Side-chain changes in a nanobody against an archaeal sulfur carrier protein

The target was the molybdopterin synthase sulfur carrier subunit from a Thermoprotei archaeon: MKVKVLLASVFREAAGRKELEEEVPEGFKLADLLHELASRFQGAFNKVLTPSGEVNEDVLLFLNGMSLKKADLELKEGDLIMITSEVVGSR

The starting binder was a nanobody of 116 residues: QVQLQESGGGLVQAGGSLRLSCVASGRMDDLDFLVWFRQAPGKERKFVAAIVGIFKFYAESVKGRFTISRDNAKNTVHLQMNSLKPEDTAVYYCHSEDSDRDEDYWGKGTQVTVSS

The predicted pose of the binder on its target:
Amino acid sequence: MKVKVLLASVFREAAGRKELEEEVPEGFKLADLLHELASRFQGAFNKVLTPSGEVNEDVLLFLNGMSLKKADLELKEGDLIMITSEVVGSR
Amino acid sequence: QVQLQESGGGLVQAGGSLRLSCVASGRMDDLDFLVWFRQAPGKERKFVAAIVGIFKFYAESVKGRFTISRDNAKNTVHLQMNSLKPEDTAVYYCHSEDSDRDEDYWGKGTQVTVSS
């Protein structure tokens, strides 16, 4: 199934682009996708989730326009994820 | 070259409303990905709201009070700010990216001051 990820702030910088189309297995969770993105791009993606699996307080994570504090949701075909920082960091 | 111009800021009493506009000019005719940030004195710029295509995203602190929209007037995005609070006092910036050139576009900002 396919999902779209919109990236802003430091996440766009880490990935080198503002959007991704990801093909993921059925039953894949948002947390699984976030771990895969962290493995791929590193940088800011390593800090999206806390060790307890909650969304870090500096991160804004949206699924279909709804802000999330946890990422243990199953993804669906055509889901839209947006990841950005609540604060614009220095360069 | 894309240029962003914010307008609509000002002084308003708590509970009041303001409507911000961000107009793009130059070669970019499409504001498909626009983000509003704000910066309070002595603080970092913080996310306020984003519009990406038909999807709208809001910081928790403004959800239900602020509405981002794209006008039929081309190259304009609005931020309607209702039920304003003193903590909304900041310089508001619109920001857009050109995906083809990996460039950041920022306006000069518009001051919003909410008095109690």

The site centered on a hydrophobic patch of target strands, including Leu6, Phe62, Leu80 and Met82, beside a charged region containing Arg12, Glu13 and Lys18. The binder's second complementarity-determining loop (CDR2) covered the patch, CDR3 met the charged region, and the framework lay along target Glu86 to Val88. Residues are numbered sequentially along each chain, without an antibody numbering scheme. All structures and binding effects described here were predicted by computation, and none was measured. Each variant was made from the best design so far, called the template, and compared with it.

Valine in place of Phe57 and tryptophan in place of Tyr58, both in CDR2, gave a variant that ranked lower than the template. Phe57 had rested against target Phe62, Gly65 and Met82, whereas Tyr58 only grazed Phe62. The variant could not be placed reliably on the target, so its contacts were unknown and neither change could be singled out.

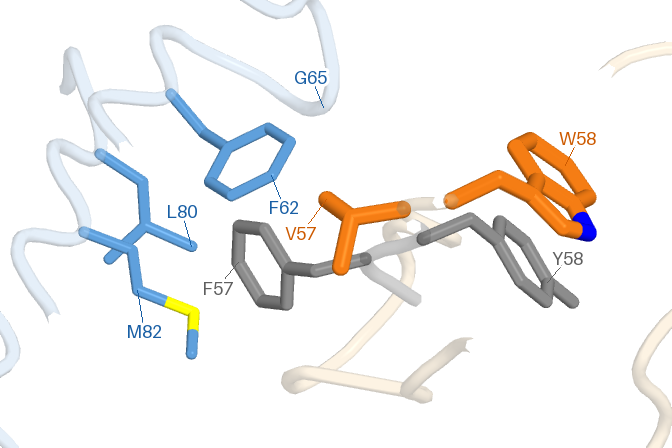
Valine in place of Phe57 and tryptophan in place of Tyr58, with old side chains gray, new ones orange, and target Phe62, Gly65, Leu80 and Met82 blue. Throughout, dashed lines are the polar contacts of just the one model drawn; a bond that most other predictions lack is treated as absent in the text.

Isoleucine in place of Phe57, with phenylalanine in place of Tyr58, was predicted to be harmful. Again no dependable binding arrangement emerged. Both positions remained hydrophobic, which suggested that shape, or perhaps the tyrosine hydroxyl, also mattered.

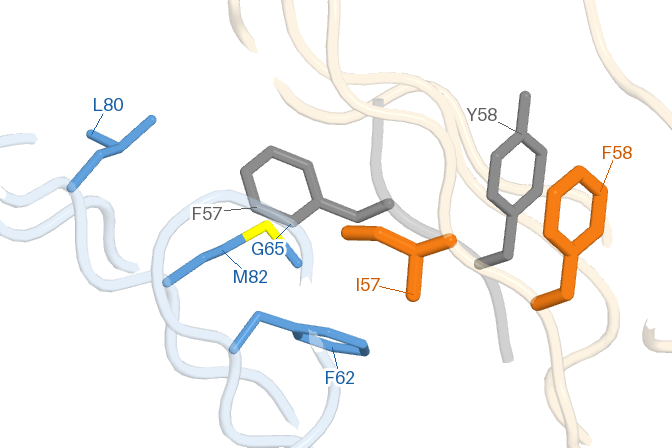
Isoleucine in place of Phe57 and phenylalanine in place of Tyr58, with target Phe62, Gly65, Leu80 and Met82.

Isoleucine in place of Phe55 in CDR2 and aspartate in place of Glu97 in CDR3 were together predicted to be neutral. Ile55 kept the contact with target Leu80 and added Asn64. The shorter Asp97 gave up a salt bridge to target Arg12 and lay against Lys18 instead. The effects may have been small or may have cancelled, and the template was retained.

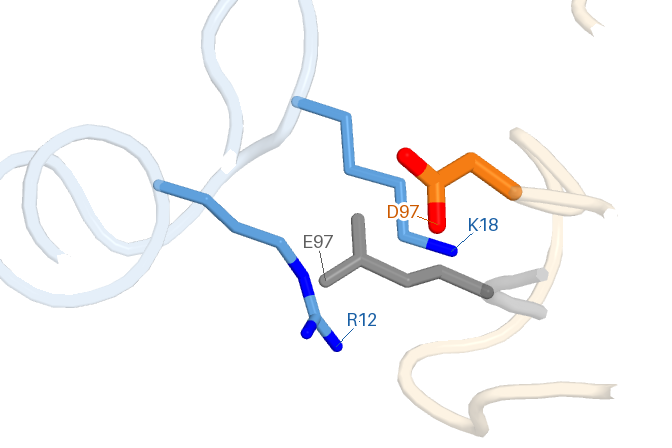
Aspartate in place of Glu97, with target Arg12 and Lys18.

With tryptophan in place of Phe33 in CDR1 and proline in place of Glu97, the nanobody was expected to be a weaker binder. Phe33 had touched target Ala8, and the larger ring also reached Leu6, Met82 and Thr84. Proline, however, could not form the salt bridge to target Arg12. The binder shifted, and its Lys46 left target Val87, so wider contact at one position came with losses elsewhere.

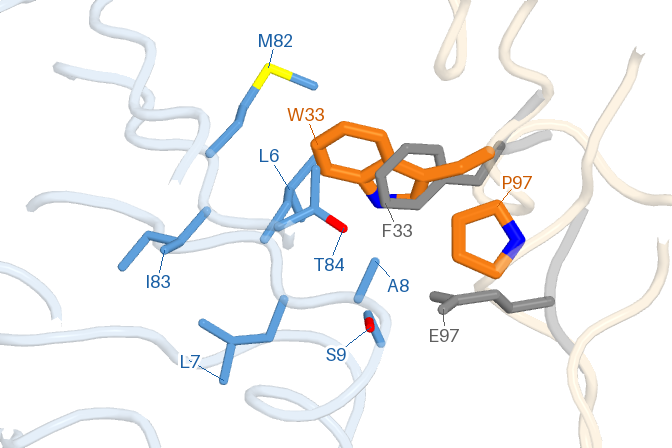
Tryptophan in place of Phe33 and proline in place of Glu97 near target Leu6, Ala8, Met82 and Thr84, with the old binder laid onto the new pose.

Tryptophan in place of Phe57, made alone, ranked far lower. No trustworthy model of the complex was obtained. This variant isolated position 57 and showed that aromatic character was insufficient. The bulkier indole probably fitted poorly where the phenyl ring had met target Phe62, Gly65 and Met82.

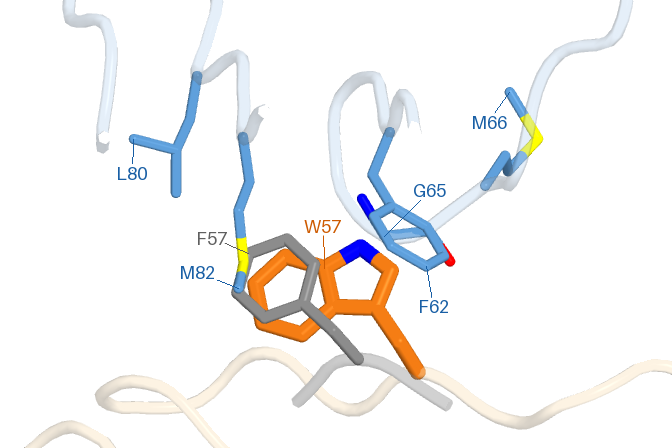
Tryptophan in place of Phe57, with target Phe62, Gly65, Met66, Leu80 and Met82.

Tyrosine in place of both Phe57 and the CDR3 residue Asp102 was predicted to be deleterious. Asp102 had made no lasting contact, and the variant's position on the target was uncertain. An added hydroxyl at 57 might have been costly to bury against the hydrophobic patch, although the second change could also have contributed.

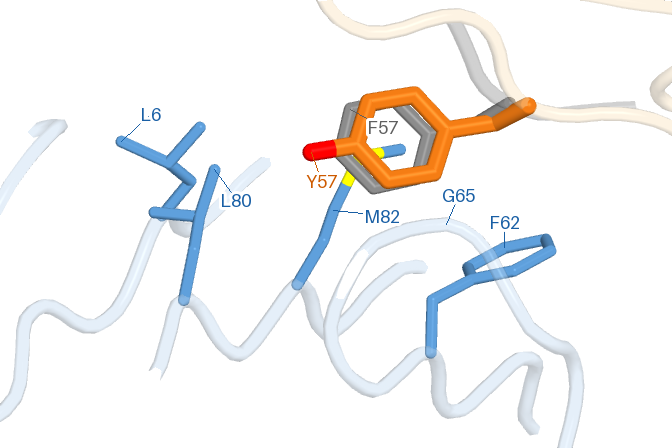
Tyrosine in place of Phe57, with target Leu6, Phe62, Gly65, Leu80 and Met82.

A variant carrying aspartate in place of Glu97 and leucine in place of Asp104, both in CDR3, ranked lower. Both original acids had formed salt bridges with target Arg12. Here Asp97 kept its bridge, but Leu104 merely brushed target Arg91, and binder Lys46 lost contact with target Val87. Removing Asp104 ended its close approach to the like-charged target Glu13, yet that relief apparently did not repay the losses.

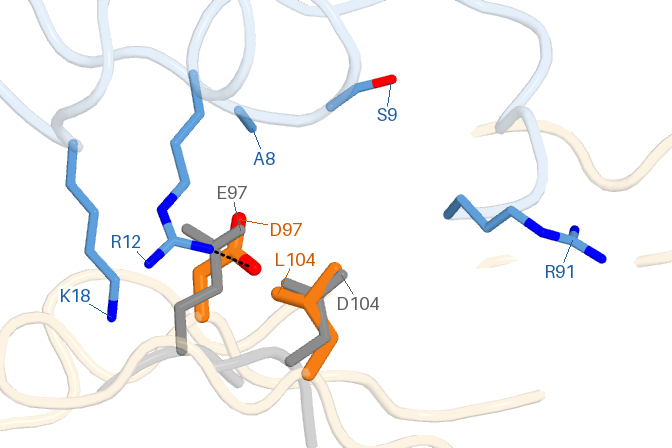
Aspartate in place of Glu97 and leucine in place of Asp104, with target Ala8, Ser9, Arg12, Lys18 and Arg91.

Proline in place of Arg101 in CDR3 was predicted to be beneficial, and this variant became the template. The arginine had no persistent partner, and the proline only skimmed target Arg12, but binder Asp98 gained a salt bridge to target Lys18. The benefit was therefore probably indirect. Proline restricts the backbone and may have steadied the loop, while the change also removed a positive charge near a basic part of the target.

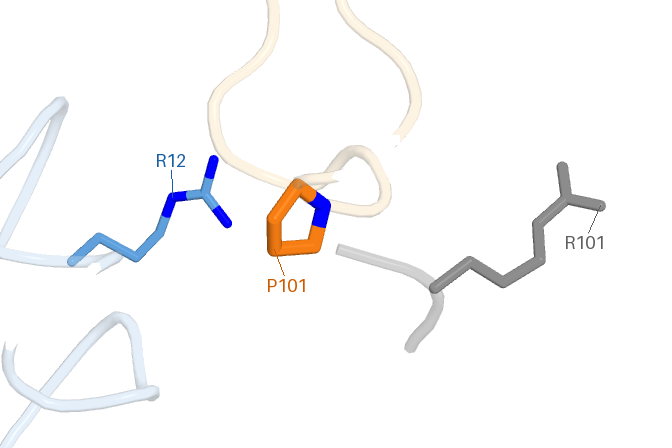
Proline in place of Arg101 near target Arg12, with the old binder laid onto the new pose.

Threonine in place of Lys56 in CDR2, together with aspartate in place of Ser99 in CDR3, ranked higher, and both were carried forward. Position 56 stayed in marginal contact with target Gly65. Ser99 had scarcely reached target Arg12, whereas Asp99 made a backbone hydrogen bond to it. Both changes made the binder more negative, which may have suited target Arg12 and Lys18, but their contributions were not separated.

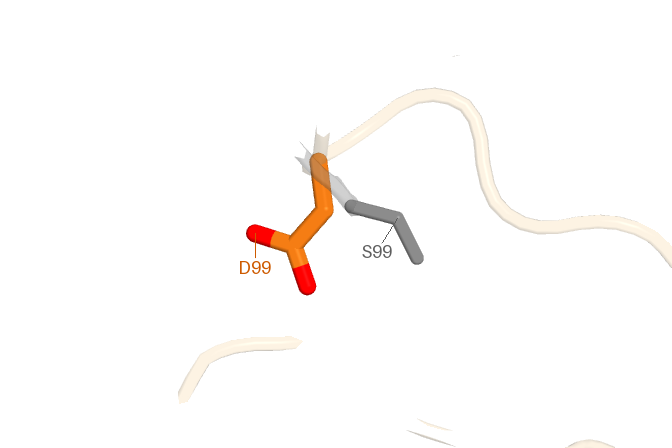
Aspartate in place of Ser99, with no target residue close enough to be drawn.

Leucine in place of Phe33 was expected to give a weaker binder. In this template the ring spanned target Leu7, Ala8 and Met82, of which leucine reached only Met82. CDR3 responded as well: Asp98 traded its salt bridge with target Lys18 for a backbone hydrogen bond to target Arg12, and Asp99 lost its own bond to that arginine. The cost may thus have involved both loops.

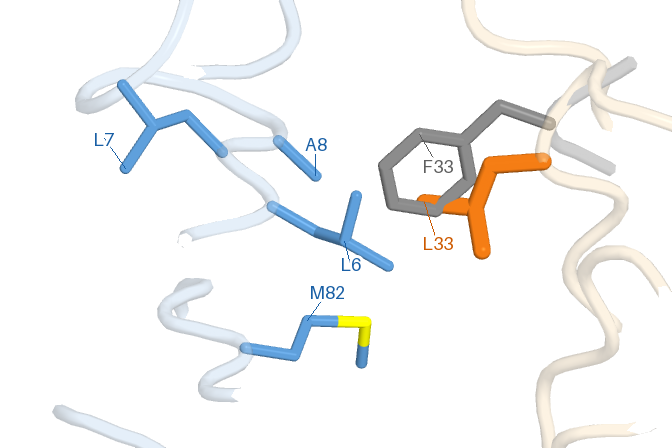
Leucine in place of Phe33, with target Leu6, Leu7, Ala8 and Met82.

Leucine in place of Val52 and glutamate in place of Phe57, both in CDR2, were predicted to be very harmful. Val52 had touched target Leu6, and Phe57 by now contacted target Leu6, Phe62, Gly65, Leu80 and Met82. The variant had no reliable placement. Putting a carboxylate on this nonpolar surface was a likely cause, though crowding by Leu52 could not be excluded.

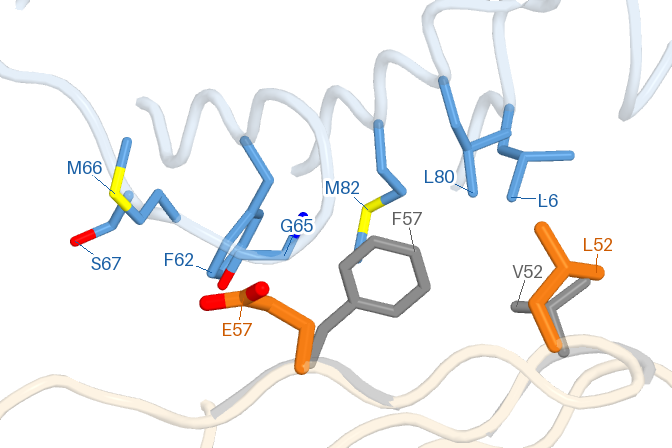
Glutamate in place of Phe57 and leucine in place of Val52 near target Leu6, Phe62, Leu80 and Met82, with the variant laid onto the template's pose.

The variant with histidine in place of Asp32 in CDR1 and leucine in place of Phe57 ranked far lower. Asp32 had lightly touched target Lys18, and histidine found no steady partner. Leu57 retained target Phe62, Gly65 and Met82 but not Leu6 or Leu80. Although binder Phe55 and Asp98 gained contacts, Phe33 lost target Leu7, and framework Phe47 lost target Met82 and Thr84. The ring at 57 may therefore have helped seat its neighbors.

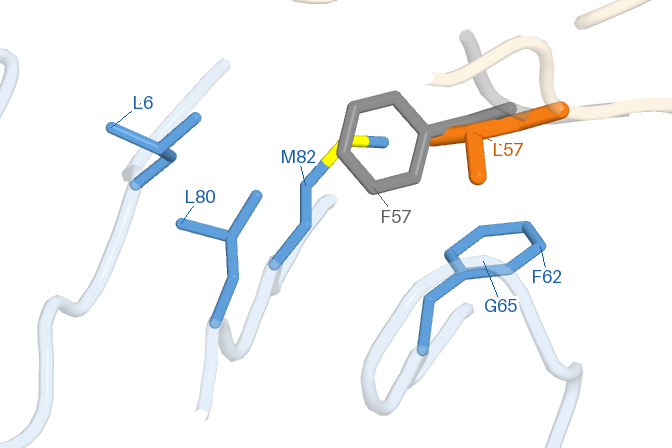
Leucine in place of Phe57, with target Leu6, Phe62, Gly65, Leu80 and Met82.

Methionine in place of Phe57, combined with arginine in place of Glu97, was predicted to be strongly deleterious. Methionine covered the same reduced area as leucine had. Glu97 had bridged to target Arg12 and hydrogen-bonded to the backbone of target Ser9, whereas Arg97 simply lay against target Lys18. Binder Phe33 and Phe47 also lost packing. Both the missing ring and the charge reversal beside basic residues plausibly contributed.

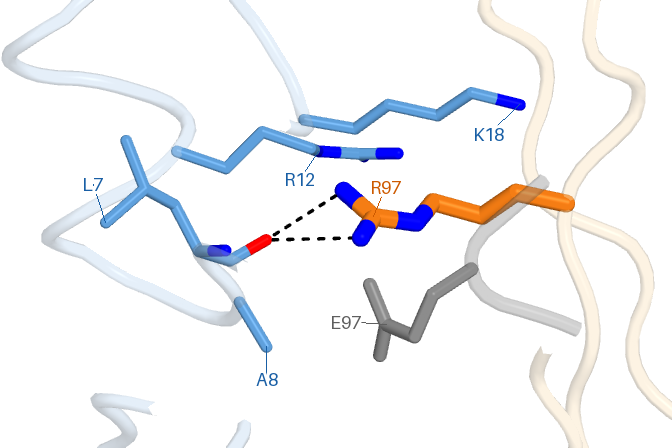
Arginine in place of Glu97 near target Leu7, Ala8, Arg12 and Lys18, with the old binder laid onto the new pose.

Arginine in place of Tyr58 ranked lower. Each side chain made only glancing contact with target Phe62, so the contacts did not explain the result.

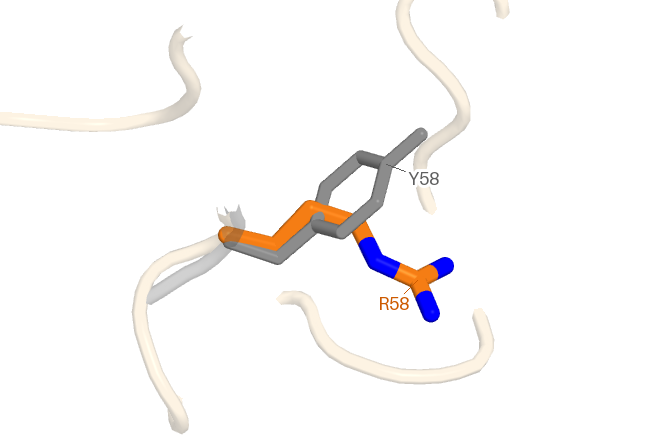
Arginine in place of Tyr58, with no target residue close enough to be drawn.

Isoleucine in place of Phe33, with aspartate in place of Glu103 in CDR3, was predicted to be harmless but was not adopted. Ile33 kept target Ala8 and exchanged Leu7 and Met82 for Lys18, while neither acid at 103 held a contact. Elsewhere, gains such as a hydrogen bond from binder Lys63 to the backbone of target Gly65 may have offset losses such as that between binder Phe47 and target Met82. A ring at 33 was dispensable in this combination.

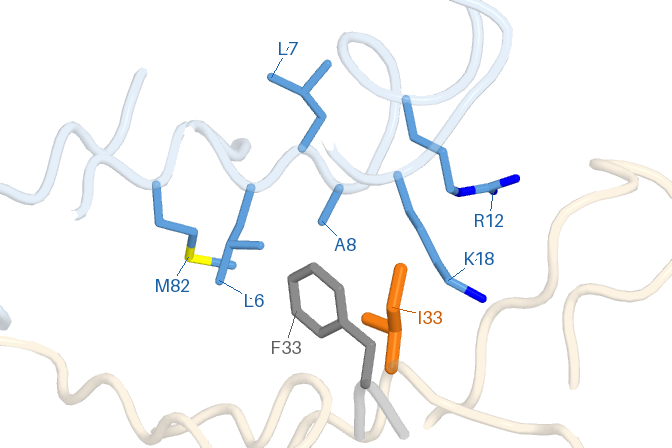
Isoleucine in place of Phe33, with target Leu6, Leu7, Ala8, Arg12, Lys18 and Met82.

Glycine in place of Ser96 and valine in place of Asp98, both in CDR3, gave what was expected to be a weaker binder. Position 96 lost its faint contact with target Arg12, and position 98 its salt bridge with target Lys18. Val98 made a backbone hydrogen bond to Arg12, but those from binder Glu97 and Asp99 disappeared. The lost charge, a more flexible loop, or both could have been responsible.

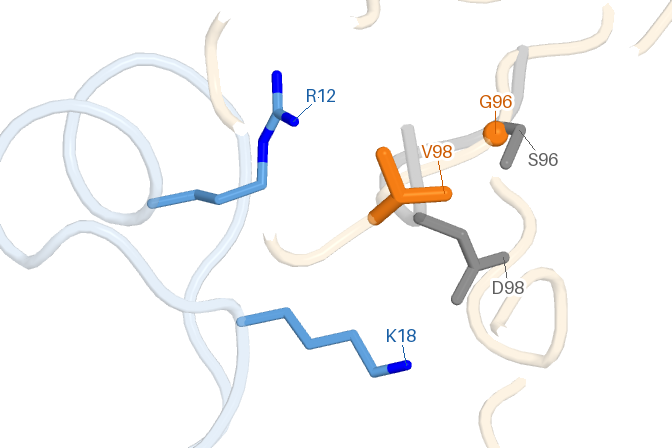
Valine in place of Asp98 and glycine in place of Ser96, with target Arg12 and Lys18.

Tyrosine in place of Val52, with glycine in place of Asp98, ranked higher and became the template. Valine had reached only target Leu6. Tyrosine lay against target Lys4, Leu6, Glu19 and Leu80 and hydrogen-bonded to Lys4 and Glu19, as suits a ring with a polar tip at the edge of a hydrophobic patch. Gly98 gave up the salt bridge to target Lys18, but CDR1 engaged that lysine through an Asp30 salt bridge and an Asp29 backbone hydrogen bond. These gains apparently outweighed some lost packing by binder Phe33 and Phe57 and the approach of binder Asp32 to target Glu19. Neither change was tested alone.

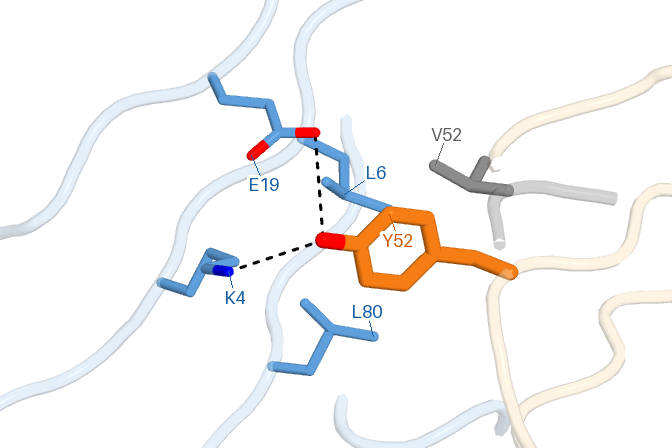
Tyrosine in place of Val52, with target Lys4, Leu6, Glu19 and Leu80.

This variant was the best overall and ranked far higher than the starting nanobody, with a confidently predicted interface. It carried Tyr52, Thr56, Gly98, Asp99 and Pro101, in the sequence: QVQLQESGGGLVQAGGSLRLSCVASGRMDDLDFLVWFRQAPGKERKFVAAIYGIFTFYAESVKGRFTISRDNAKNTVHLQMNSLKPEDTAVYYCHSEGDDPDEDYWGKGTQVTVSS

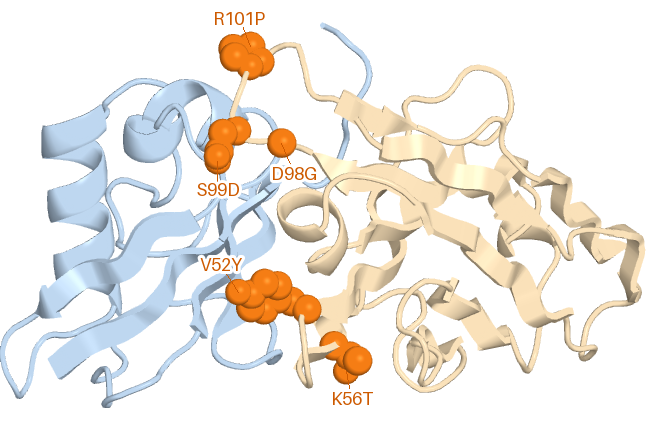
The whole final complex, with the target pale blue, the binder pale orange and side chains that differ from the start as orange spheres.

Taken together, the predictions favored a binder with phenylalanine at 57 against target Phe62, Gly65 and Met82. Every variant with an aliphatic, charged or larger aromatic residue there ranked lower, although only tryptophan was tried alone. Hydrophobic side chains at binder positions 33, 47 and 55 completed the cover, and the best design added Tyr52 at the polar rim. Framework Phe37 and Trp106 against target Val88, and backbone hydrogen bonds from binder Arg45 and Phe47 to target Val88 and Glu86, were present in both the starting and final designs but were never varied.

At target Arg12 and Lys18, the predictions favored acidic loops, with binder Glu97 and Asp104 paired to the arginine, an aspartate at 98 or 30 paired to the lysine, and proline at 101. Aspartate at 99 was favored together with threonine at 56. Besides replacing Phe57, the changes to avoid were leucine at 33 and arginine at 58 and, on the less certain evidence of paired changes, removal of the negative charge at 97 or 104.